Researcher: The target is a bacterial quercetin 2,3-dioxygenase C-terminal cupin domain-containing protein: MAFTLRNLSVLAYANGFTLWHYQAGAALDRTAEQGFFADAADLMSPGDMVMLTGDEGGRLAFVAGQGAQMSIAALRP

The starting antibody Fv, numbered sequentially along each chain, is: VH: QVQLQESGPGLVKPSQTLSLTCSFSGFSLSSSNFSVGWIRQPSGKGLEWLAHINSSGSTNYNPSLKSRLTISKDTSKNQVSLKITSVTAADTAVYFCARSENNPTLFESWGQGTLVTVSS VL: DIQMTQSTSSLSASVGDRVTITCRASQSIKKMLNWYQQKPGKAVKLLIYWAKHLDSGVPSRFSGSGSGTDYTLTISSLQQEDFATYFCQQGLTSPITFGQGTKLEIK

A model of the two together, with the target as the first chain:
Amino acid sequence: MAFTLRNLSVLAYANGFTLWHYQAGAALDRTAEQGFFADAADLMSPGDMVMLTGDEGGRLAFVAGQGAQMSIAALRP
Amino acid sequence: QVQLQESGPGLVKPSQTLSLTCSFSGFSLSSSNFSVGWIRQPSGKGLEWLAHINSSGSTNYNPSLKSRLTISKDTSKNQVSLKITSVTAADTAVYFCARSENNPTLFESWGQGTLVTVSS
Amino acid sequence: DIQMTQSTSSLSASVGDRVTITCRASQSIKKMLNWYQQKPGKAVKLLIYWAKHLDSGVPSRFSGSGSGTDYTLTISSLQQEDFATYFCQQGLTSPITFGQGTKLEIK
């Protein structure tokens, strides 16, 4: 499935930092592809975090890059 | 096609408990992601969000009314319910239920509303 | 709580007019603003989500814009069926809050 903006919601917001939730459904693996979140580039900011849930599991990641270069990245161990 | 239908008592006396039910067709609470919320509209006034419940059972309530509200789901009946205790005339309103698949802050589908009047 | 204000409670216009309805938040809502249409006797309808994205099936004459605290809904060429009350709603923080509504009356 492609990115669906209505599946994106805010879990917490403080002082410019946003923790997002994205319900990925069957697309959880695709959320790591570059450009997957491009349609949310005017909402999400570098340094935000995204909790991702899908049919087969979940991830916690952070937002990297801006605009067309936006992607999500794994948290450091 | 998802459809929502509110059901309520029509008339409730002050100090009683108001019970509302939202029934669904076109999706199943037991097999689907959902967030279902209740919103009310007093006559000639704006919309006031009351509560929502999601598929995991997590709830969130409007703090101004939280002590009087209980939202629950019954997946076997495919229903979501709202109770409001100790009602007064200020609780007279049209009550709507509304659903989203994933985002509790977005009301994608609404019922037509049910009028509840609190009167002695 | 974030207060949502629609400063115009009623607006009259003719078929074919361009109509703009405004909504202001008491603090920045980061484009997490939705617009709804309410007609008597009908279910409330989502029109626009996240400031500018049209819901499926919404006519292209509807558009939304804004950022920060100031948001607008525009109907580019008003049709007879657009007679309704329009509400904005913020989705950034709990409690979820709505504007008071703007009733659009067709002359």

Modeller: Every structure and outcome here is a computed prediction, not a measurement.

Researcher: The first round combines light-chain Lys30Arg and His53Arg. Is this variant predicted to bind more tightly or more loosely than the start?

Modeller: More loosely, so the starting design stays. Neither version has a reliable placement on the target, so contacts cannot explain the difference.

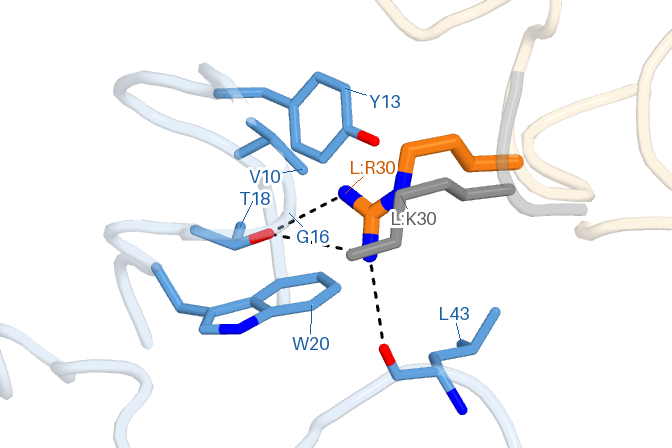
Light-chain Lys30Arg near target Tyr13 and Thr18, with the old side chain gray, the new one orange and target residues blue. The close-ups each come from a single predicted structure, whose polar contacts are dashed; the discussion ignores those that don't recur across predictions.

Researcher: Would heavy-chain Asn102Ile with Asn103Asp make predicted binding worse or better?

Modeller: Better, and both carry forward. The antibody now takes a defined position, with CDR-H3 Ile102 against target Asn7 and Gln23, and its neighbour Asp103 against target Ser9. The added nonpolar surface may help seat the loop, but neither substitution can be credited alone.

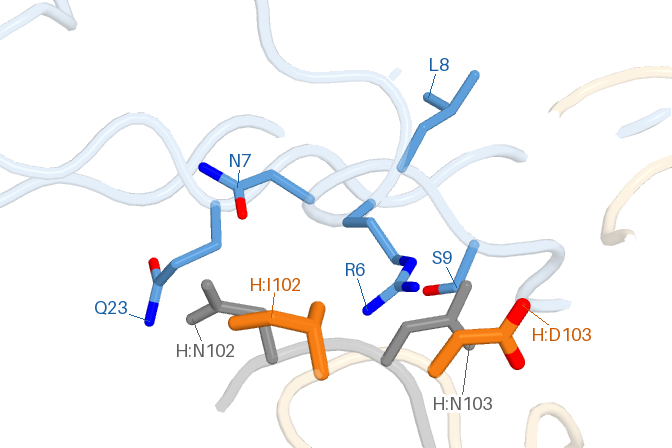
Heavy-chain Asn102Ile and Asn103Asp beside target Asn7, Ser9 and Gln23.

Researcher: Is binding enhanced by light-chain Lys30Arg on this new design?

Modeller: No, it is predicted to fall sharply, so lysine stays. That CDR-L1 lysine lies against target Tyr13 and hydrogen-bonds to target Thr18, whereas the arginine variant has no dependable placement. Arginine keeps the charge, so its broader tip may be the difficulty in this particular design.

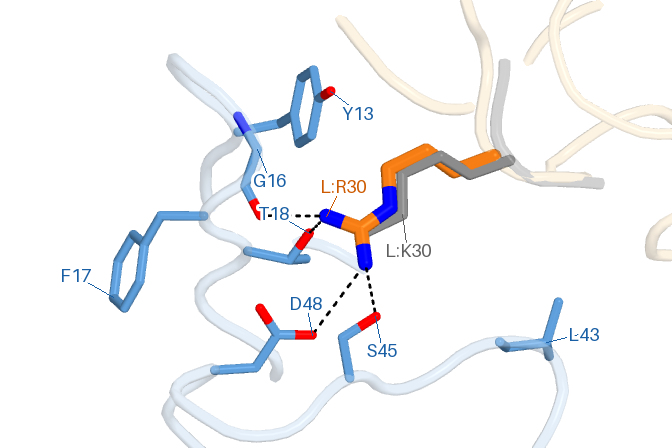
Light-chain Lys30Arg with target Tyr13, Thr18 and Ser45.

Researcher: Relative to the best design so far, is the heavy-chain Glu108Asp variant a tighter or a looser binder?

Modeller: Tighter in the prediction, and it is kept. Glutamate rests against target Arg6 and forms a salt bridge with it. Aspartate gives up the packing but keeps the bridge, and heavy-chain Glu101 gains its own bridge to that arginine. The shorter acid may let both carboxylates gather around the positive charge.

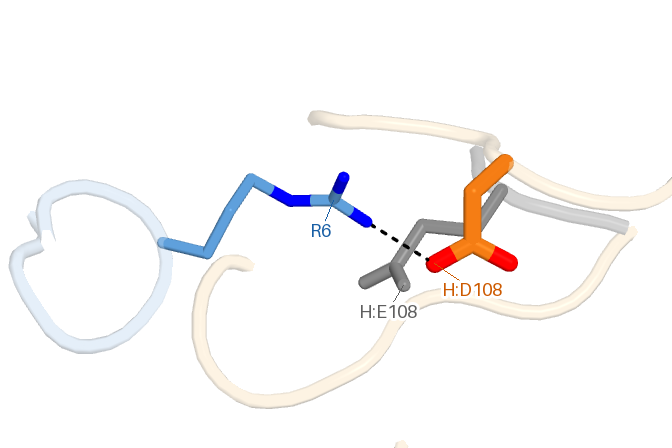
Heavy-chain Glu108Asp beside target Arg6.

Researcher: Hypothetically, would light-chain His53Arg alone make binding worse or better?

Modeller: Much worse, as modelled, and it is dropped. The CDR-L2 histidine sits against target Leu5, and with arginine the antibody's position becomes uncertain. That leaves no new contacts from which to read a cause.

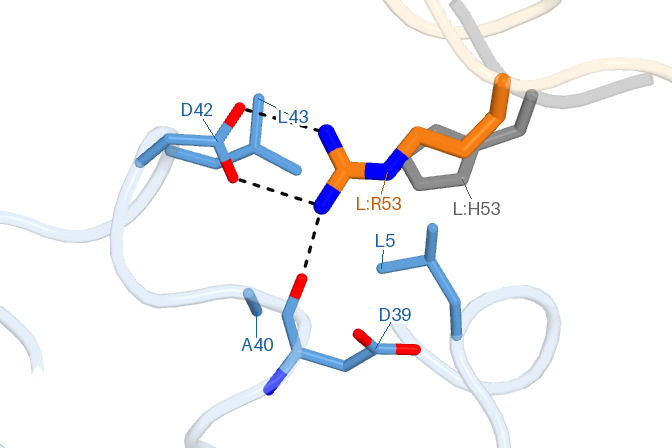
Light-chain His53Arg near target Leu5, Asp39 and Asp42.

Researcher: Do heavy-chain Asn33Val and Leu106Phe together enhance binding?

Modeller: No, predicted binding is greatly diminished, and neither is kept. Heavy-chain Asn33 hydrogen-bonds to target Gln23 and heavy-chain Leu106 leans on target Arg6, but the variant cannot be placed reliably. Valine's side chain cannot make that bond, and phenylalanine may crowd the arginine. Either could contribute.

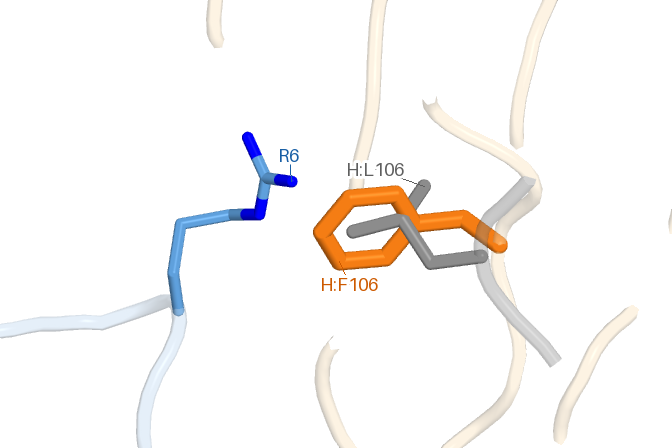
Heavy-chain Leu106Phe beside target Arg6, with the variant laid onto the earlier design's pose.

Researcher: Does heavy-chain Glu101Asn with light-chain Leu92Lys give a tighter or a looser binder?

Modeller: A far looser one is predicted, so both are discarded. Heavy-chain Glu101 pairs with target Arg6, and light-chain Leu92 covers target Val10 and Tyr13. The variant has no clear binding arrangement. It removes a charge from a salt bridge and puts another against a largely nonpolar patch, both plausible costs that this round cannot separate.

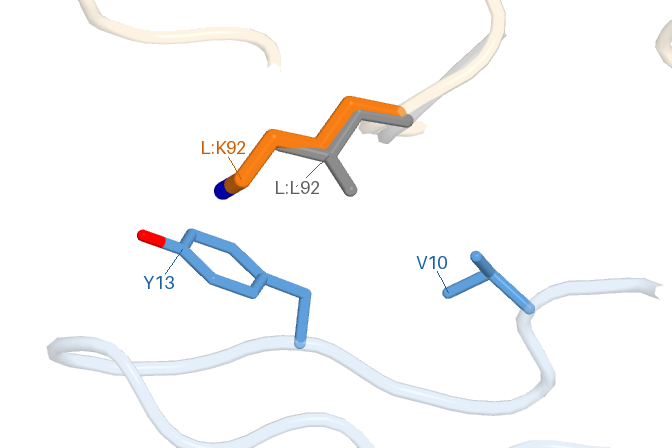
Light-chain Leu92Lys near target Val10 and Tyr13, with the variant overlaid on the earlier design's pose.

Researcher: Would heavy-chain Leu106Ile make the antibody worse or better at binding?

Modeller: Better, by prediction, and it carries forward. Isoleucine only grazes target Arg6, while heavy-chain Glu101 now rests against that arginine. Heavy-chain Asp103 gains a hydrogen bond to target Ser9, and heavy-chain Ile102 trades target Gln23 for His21. Heavy-chain Asn33 loses its bond to target Gln23, and light-chain Trp50 leaves target Ser9. Branching nearer the backbone may help by reshaping the loop.

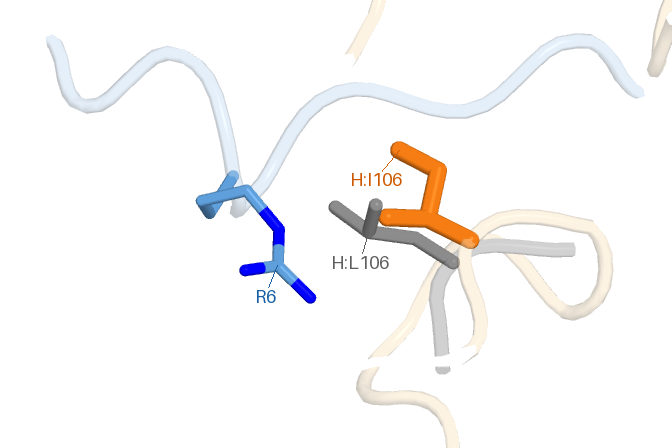
Heavy-chain Leu106Ile next to target Arg6.

Researcher: With that in place, is binding enhanced by light-chain Lys30Arg?

Modeller: No, computed binding is diminished, and lysine remains. Both side chains contact target Tyr13. Arginine adds a hydrogen bond to the backbone of target Leu43, and heavy-chain Ile102 regains target Gln23. These gains do not explain the decline.

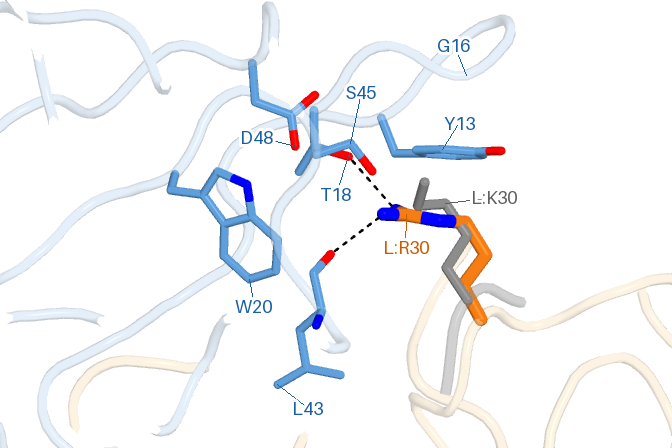
Light-chain Lys30Arg among target Tyr13, Trp20 and Leu43.

Researcher: Is binding tighter or looser with heavy-chain Thr105Trp and Ile106Leu?

Modeller: Looser, as predicted here, so neither is adopted. Threonine has no consistent target contact, and tryptophan only brushes target Val10. The restored leucine lies against target Arg6 again and several earlier contacts return, but heavy-chain Ile102 leaves target His21, and heavy-chain Glu101 loses its packing and salt bridge with target Arg6. Losing that charge pair may matter, though neither substitution can take the blame alone.

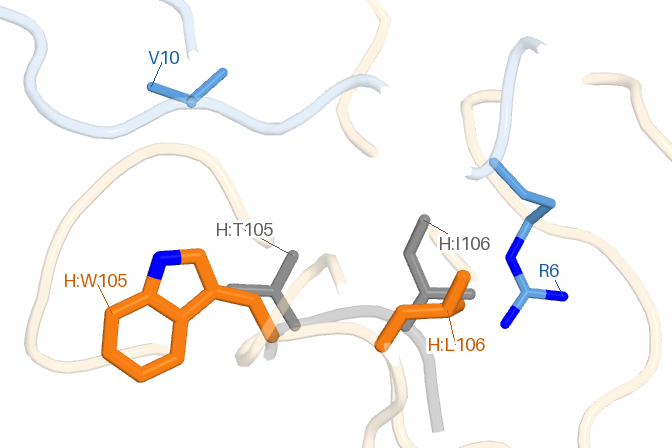
Heavy-chain Thr105Trp and Ile106Leu with target Arg6 and Val10.

Researcher: Would light-chain Leu92Phe worsen or improve binding?

Modeller: It is expected to worsen it greatly, so leucine stays. This CDR-L3 residue touches target Tyr13, and with phenylalanine no trustworthy complex emerges. Being nonpolar is apparently not enough, and the rigid ring may not fit where leucine does.

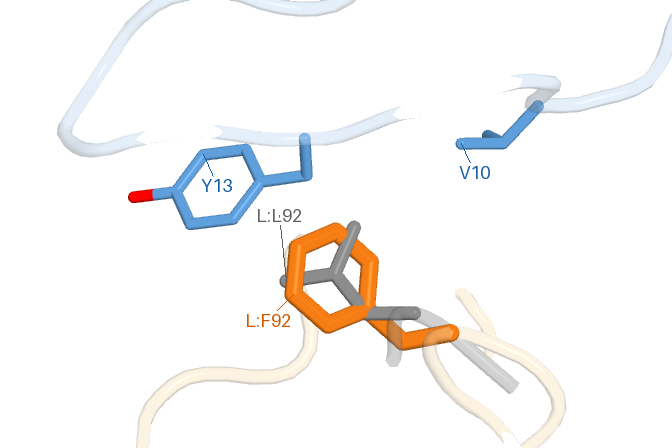
Light-chain Leu92Phe beside target Val10 and Tyr13.

Researcher: Is binding enhanced by light-chain Met32Ile with Thr93Val?

Modeller: Yes, predicted binding is enhanced, making this the best design so far. At light-chain position 32, isoleucine keeps methionine's contact with target Val10 and exchanges target Leu43 for Trp20. At light-chain position 93, valine settles against target Tyr13, which threonine only skims. Branched nonpolar side chains plausibly suit this patch, although their separate effects are unknown. Elsewhere, heavy-chain Ile102 returns from target His21 to Gln23, light-chain Trp50 regains target Ser9, and heavy-chain Asp103 loses its hydrogen bond to that serine.

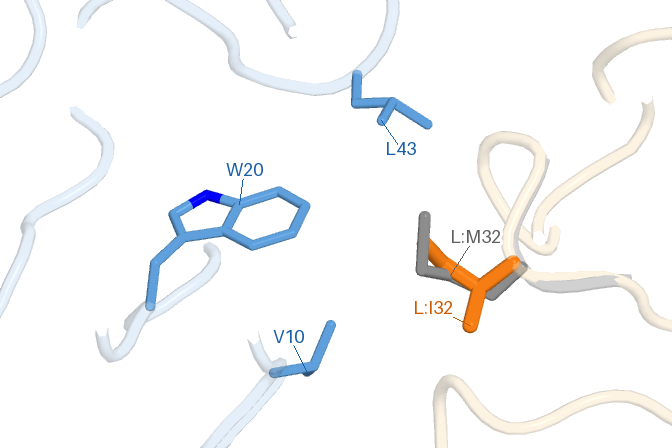
Light-chain Met32Ile with target Val10, Trp20 and Leu43.

Researcher: Against that design, is the light-chain Lys30Leu variant tighter or looser?

Modeller: Looser in the model, and it is set aside. Leucine preserves the contact with target Tyr13 but cannot supply the hydrogen bond that lysine now makes to target Ser45. This suggests that the polar tip is useful as well as the hydrocarbon stem.

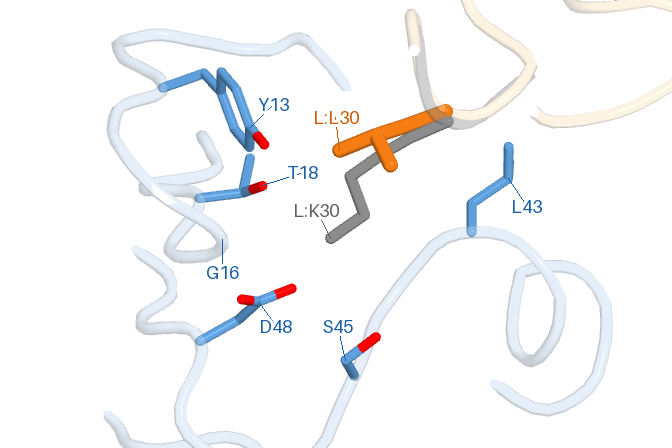
Light-chain Lys30Leu near target Tyr13 and Ser45.

Researcher: Hypothetically, would heavy-chain Asp103Arg make binding worse or better?

Modeller: Far worse, according to the prediction, so aspartate is retained. It sits against target Ser9 and hydrogen-bonds to the backbone of target Val10. Arginine touches target Ser9 and Leu11 but loses that bond, and light-chain Lys30 loses its bond to target Ser45. A long, positive hydrogen-bond donor is probably a poor replacement for a short acceptor facing the backbone.

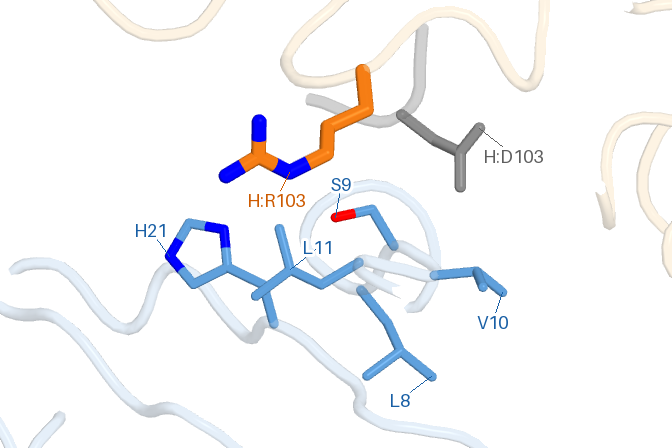
Heavy-chain Asp103Arg alongside target Ser9, Val10 and Leu11.

Researcher: Does heavy-chain Ile102Arg enhance binding?

Modeller: No, modelled binding is diminished, and isoleucine stays. Arginine keeps the contacts with target Asn7 and Gln23 and adds a hydrogen bond to that asparagine, but heavy-chain Glu101 loses its salt bridge to target Arg6. A positive charge next to the glutamate may disturb that pairing.

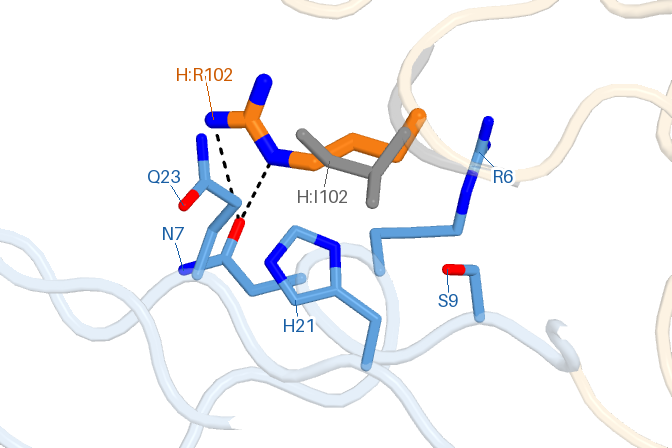
Heavy-chain Ile102Arg near target Arg6, Asn7 and Gln23.

Researcher: On the best design so far, do light-chain Lys30Arg and His53Arg give tighter or looser binding?

Modeller: Neither. Predicted affinity is about the same, and the pair is not adopted. Light-chain Arg30 matches lysine's contacts with target Tyr13 and Ser45. Light-chain Arg53 keeps target Leu5, reaches target Leu43, hydrogen-bonds to the backbone of target Asp39 and forms a salt bridge with target Asp42. Meanwhile, light-chain Val93 loses its packing against target Tyr13.

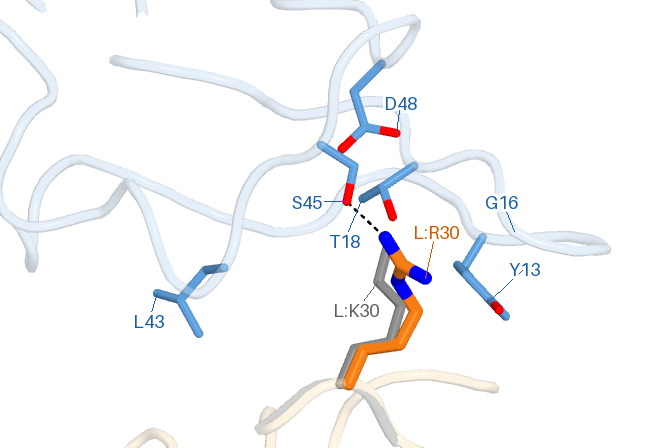
Light-chain Lys30Arg with target Tyr13, Ser45 and Asp48.

Researcher: Would light-chain His53Arg by itself make this design worse or better at binding?

Modeller: Neither, by prediction, so histidine remains. Arginine again adds target Leu43, Asp39 and Asp42 to the Leu5 contact, this time with no loss elsewhere. The cost of ordering a flexible, charged side chain and removing its water may offset those gains. The same substitution is strongly disfavored in the fifth round, so its effect depends on the surrounding design.

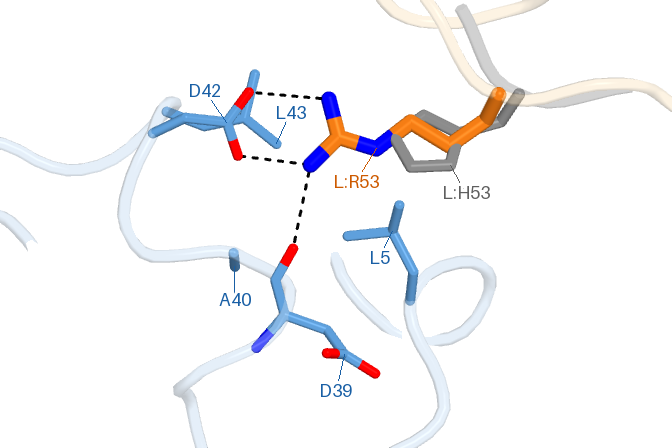
Light-chain His53Arg among target Leu5, Asp39, Asp42 and Leu43.

Researcher: Is binding enhanced by heavy-chain Asp103Ile?

Modeller: No, it is predicted to drop steeply, and aspartate stays. The variant has no settled position on the target. Isoleucine's side chain cannot accept the hydrogen bond from the backbone of target Val10, and together with the arginine result this suggests that the bond, the negative charge or both matter.

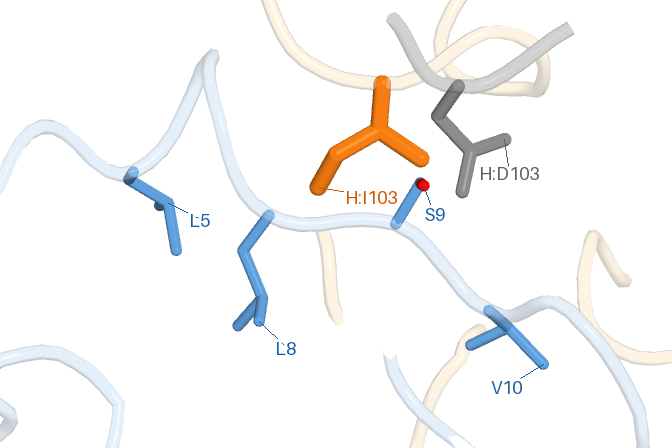
Heavy-chain Asp103Ile beside target Leu8, Ser9 and Val10.

Researcher: Which design is best overall?

Modeller: The one carrying heavy-chain Asn102Ile, Asn103Asp, Leu106Ile and Glu108Asp, with light-chain Met32Ile and Thr93Val. It is predicted to bind far better than the start, with moderate confidence in the interface.

Its sequence is: VH: QVQLQESGPGLVKPSQTLSLTCSFSGFSLSSSNFSVGWIRQPSGKGLEWLAHINSSGSTNYNPSLKSRLTISKDTSKNQVSLKITSVTAADTAVYFCARSEIDPTIFDSWGQGTLVTVSS VL: DIQMTQSTSSLSASVGDRVTITCRASQSIKKILNWYQQKPGKAVKLLIYWAKHLDSGVPSRFSGSGSGTDYTLTISSLQQEDFATYFCQQGLVSPITFGQGTKLEIK

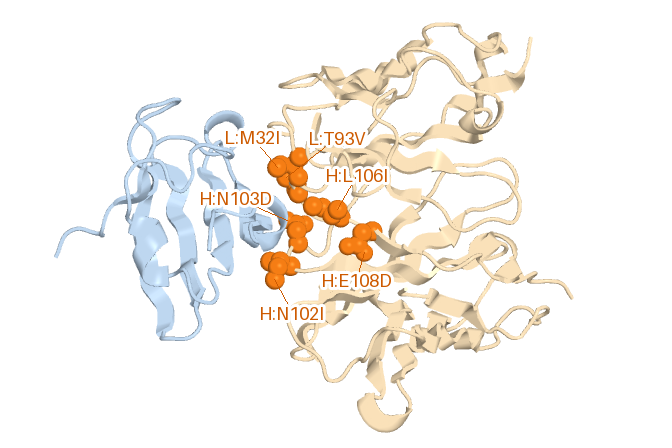
The whole final complex, with the target pale blue, the binder pale orange and side chains that differ from the start as orange spheres.

Researcher: What does this target want from a binder?

Modeller: The predictions favor acids around target Arg6, supplied by heavy-chain Glu101 and Asp108 and light-chain Asp55, and positive charges facing target Asp42, supplied by light-chain Lys31 and Lys52. In heavy-chain CDR-H3, they favor Asp103 as a short acceptor for the target backbone at Val10, Ile102 against target Asn7 and Gln23, and isoleucine over leucine at 106.

The light chain provides most of the nonpolar fit. Its aromatic Tyr49, Trp50 and His53 gather around target Leu5, with the tryptophan also reaching target Leu8, Ser9, Trp20 and Leu43. Branched aliphatic side chains are favored at light-chain 32, against target Val10 and Trp20, and at light-chain 92 and 93, against target Tyr13. Light-chain Lys30 lends its stem to that tyrosine and its tip to target Ser45.

The predictions argue against arginine or isoleucine at heavy-chain 103, arginine at heavy-chain 102, phenylalanine at light-chain 92 and leucine at light-chain 30. Arginine at light-chain 30 or 53 is neutral at best, even when it adds contacts. They favor preserving the charge pairs and the backbone hydrogen bond over reaching further with larger side chains.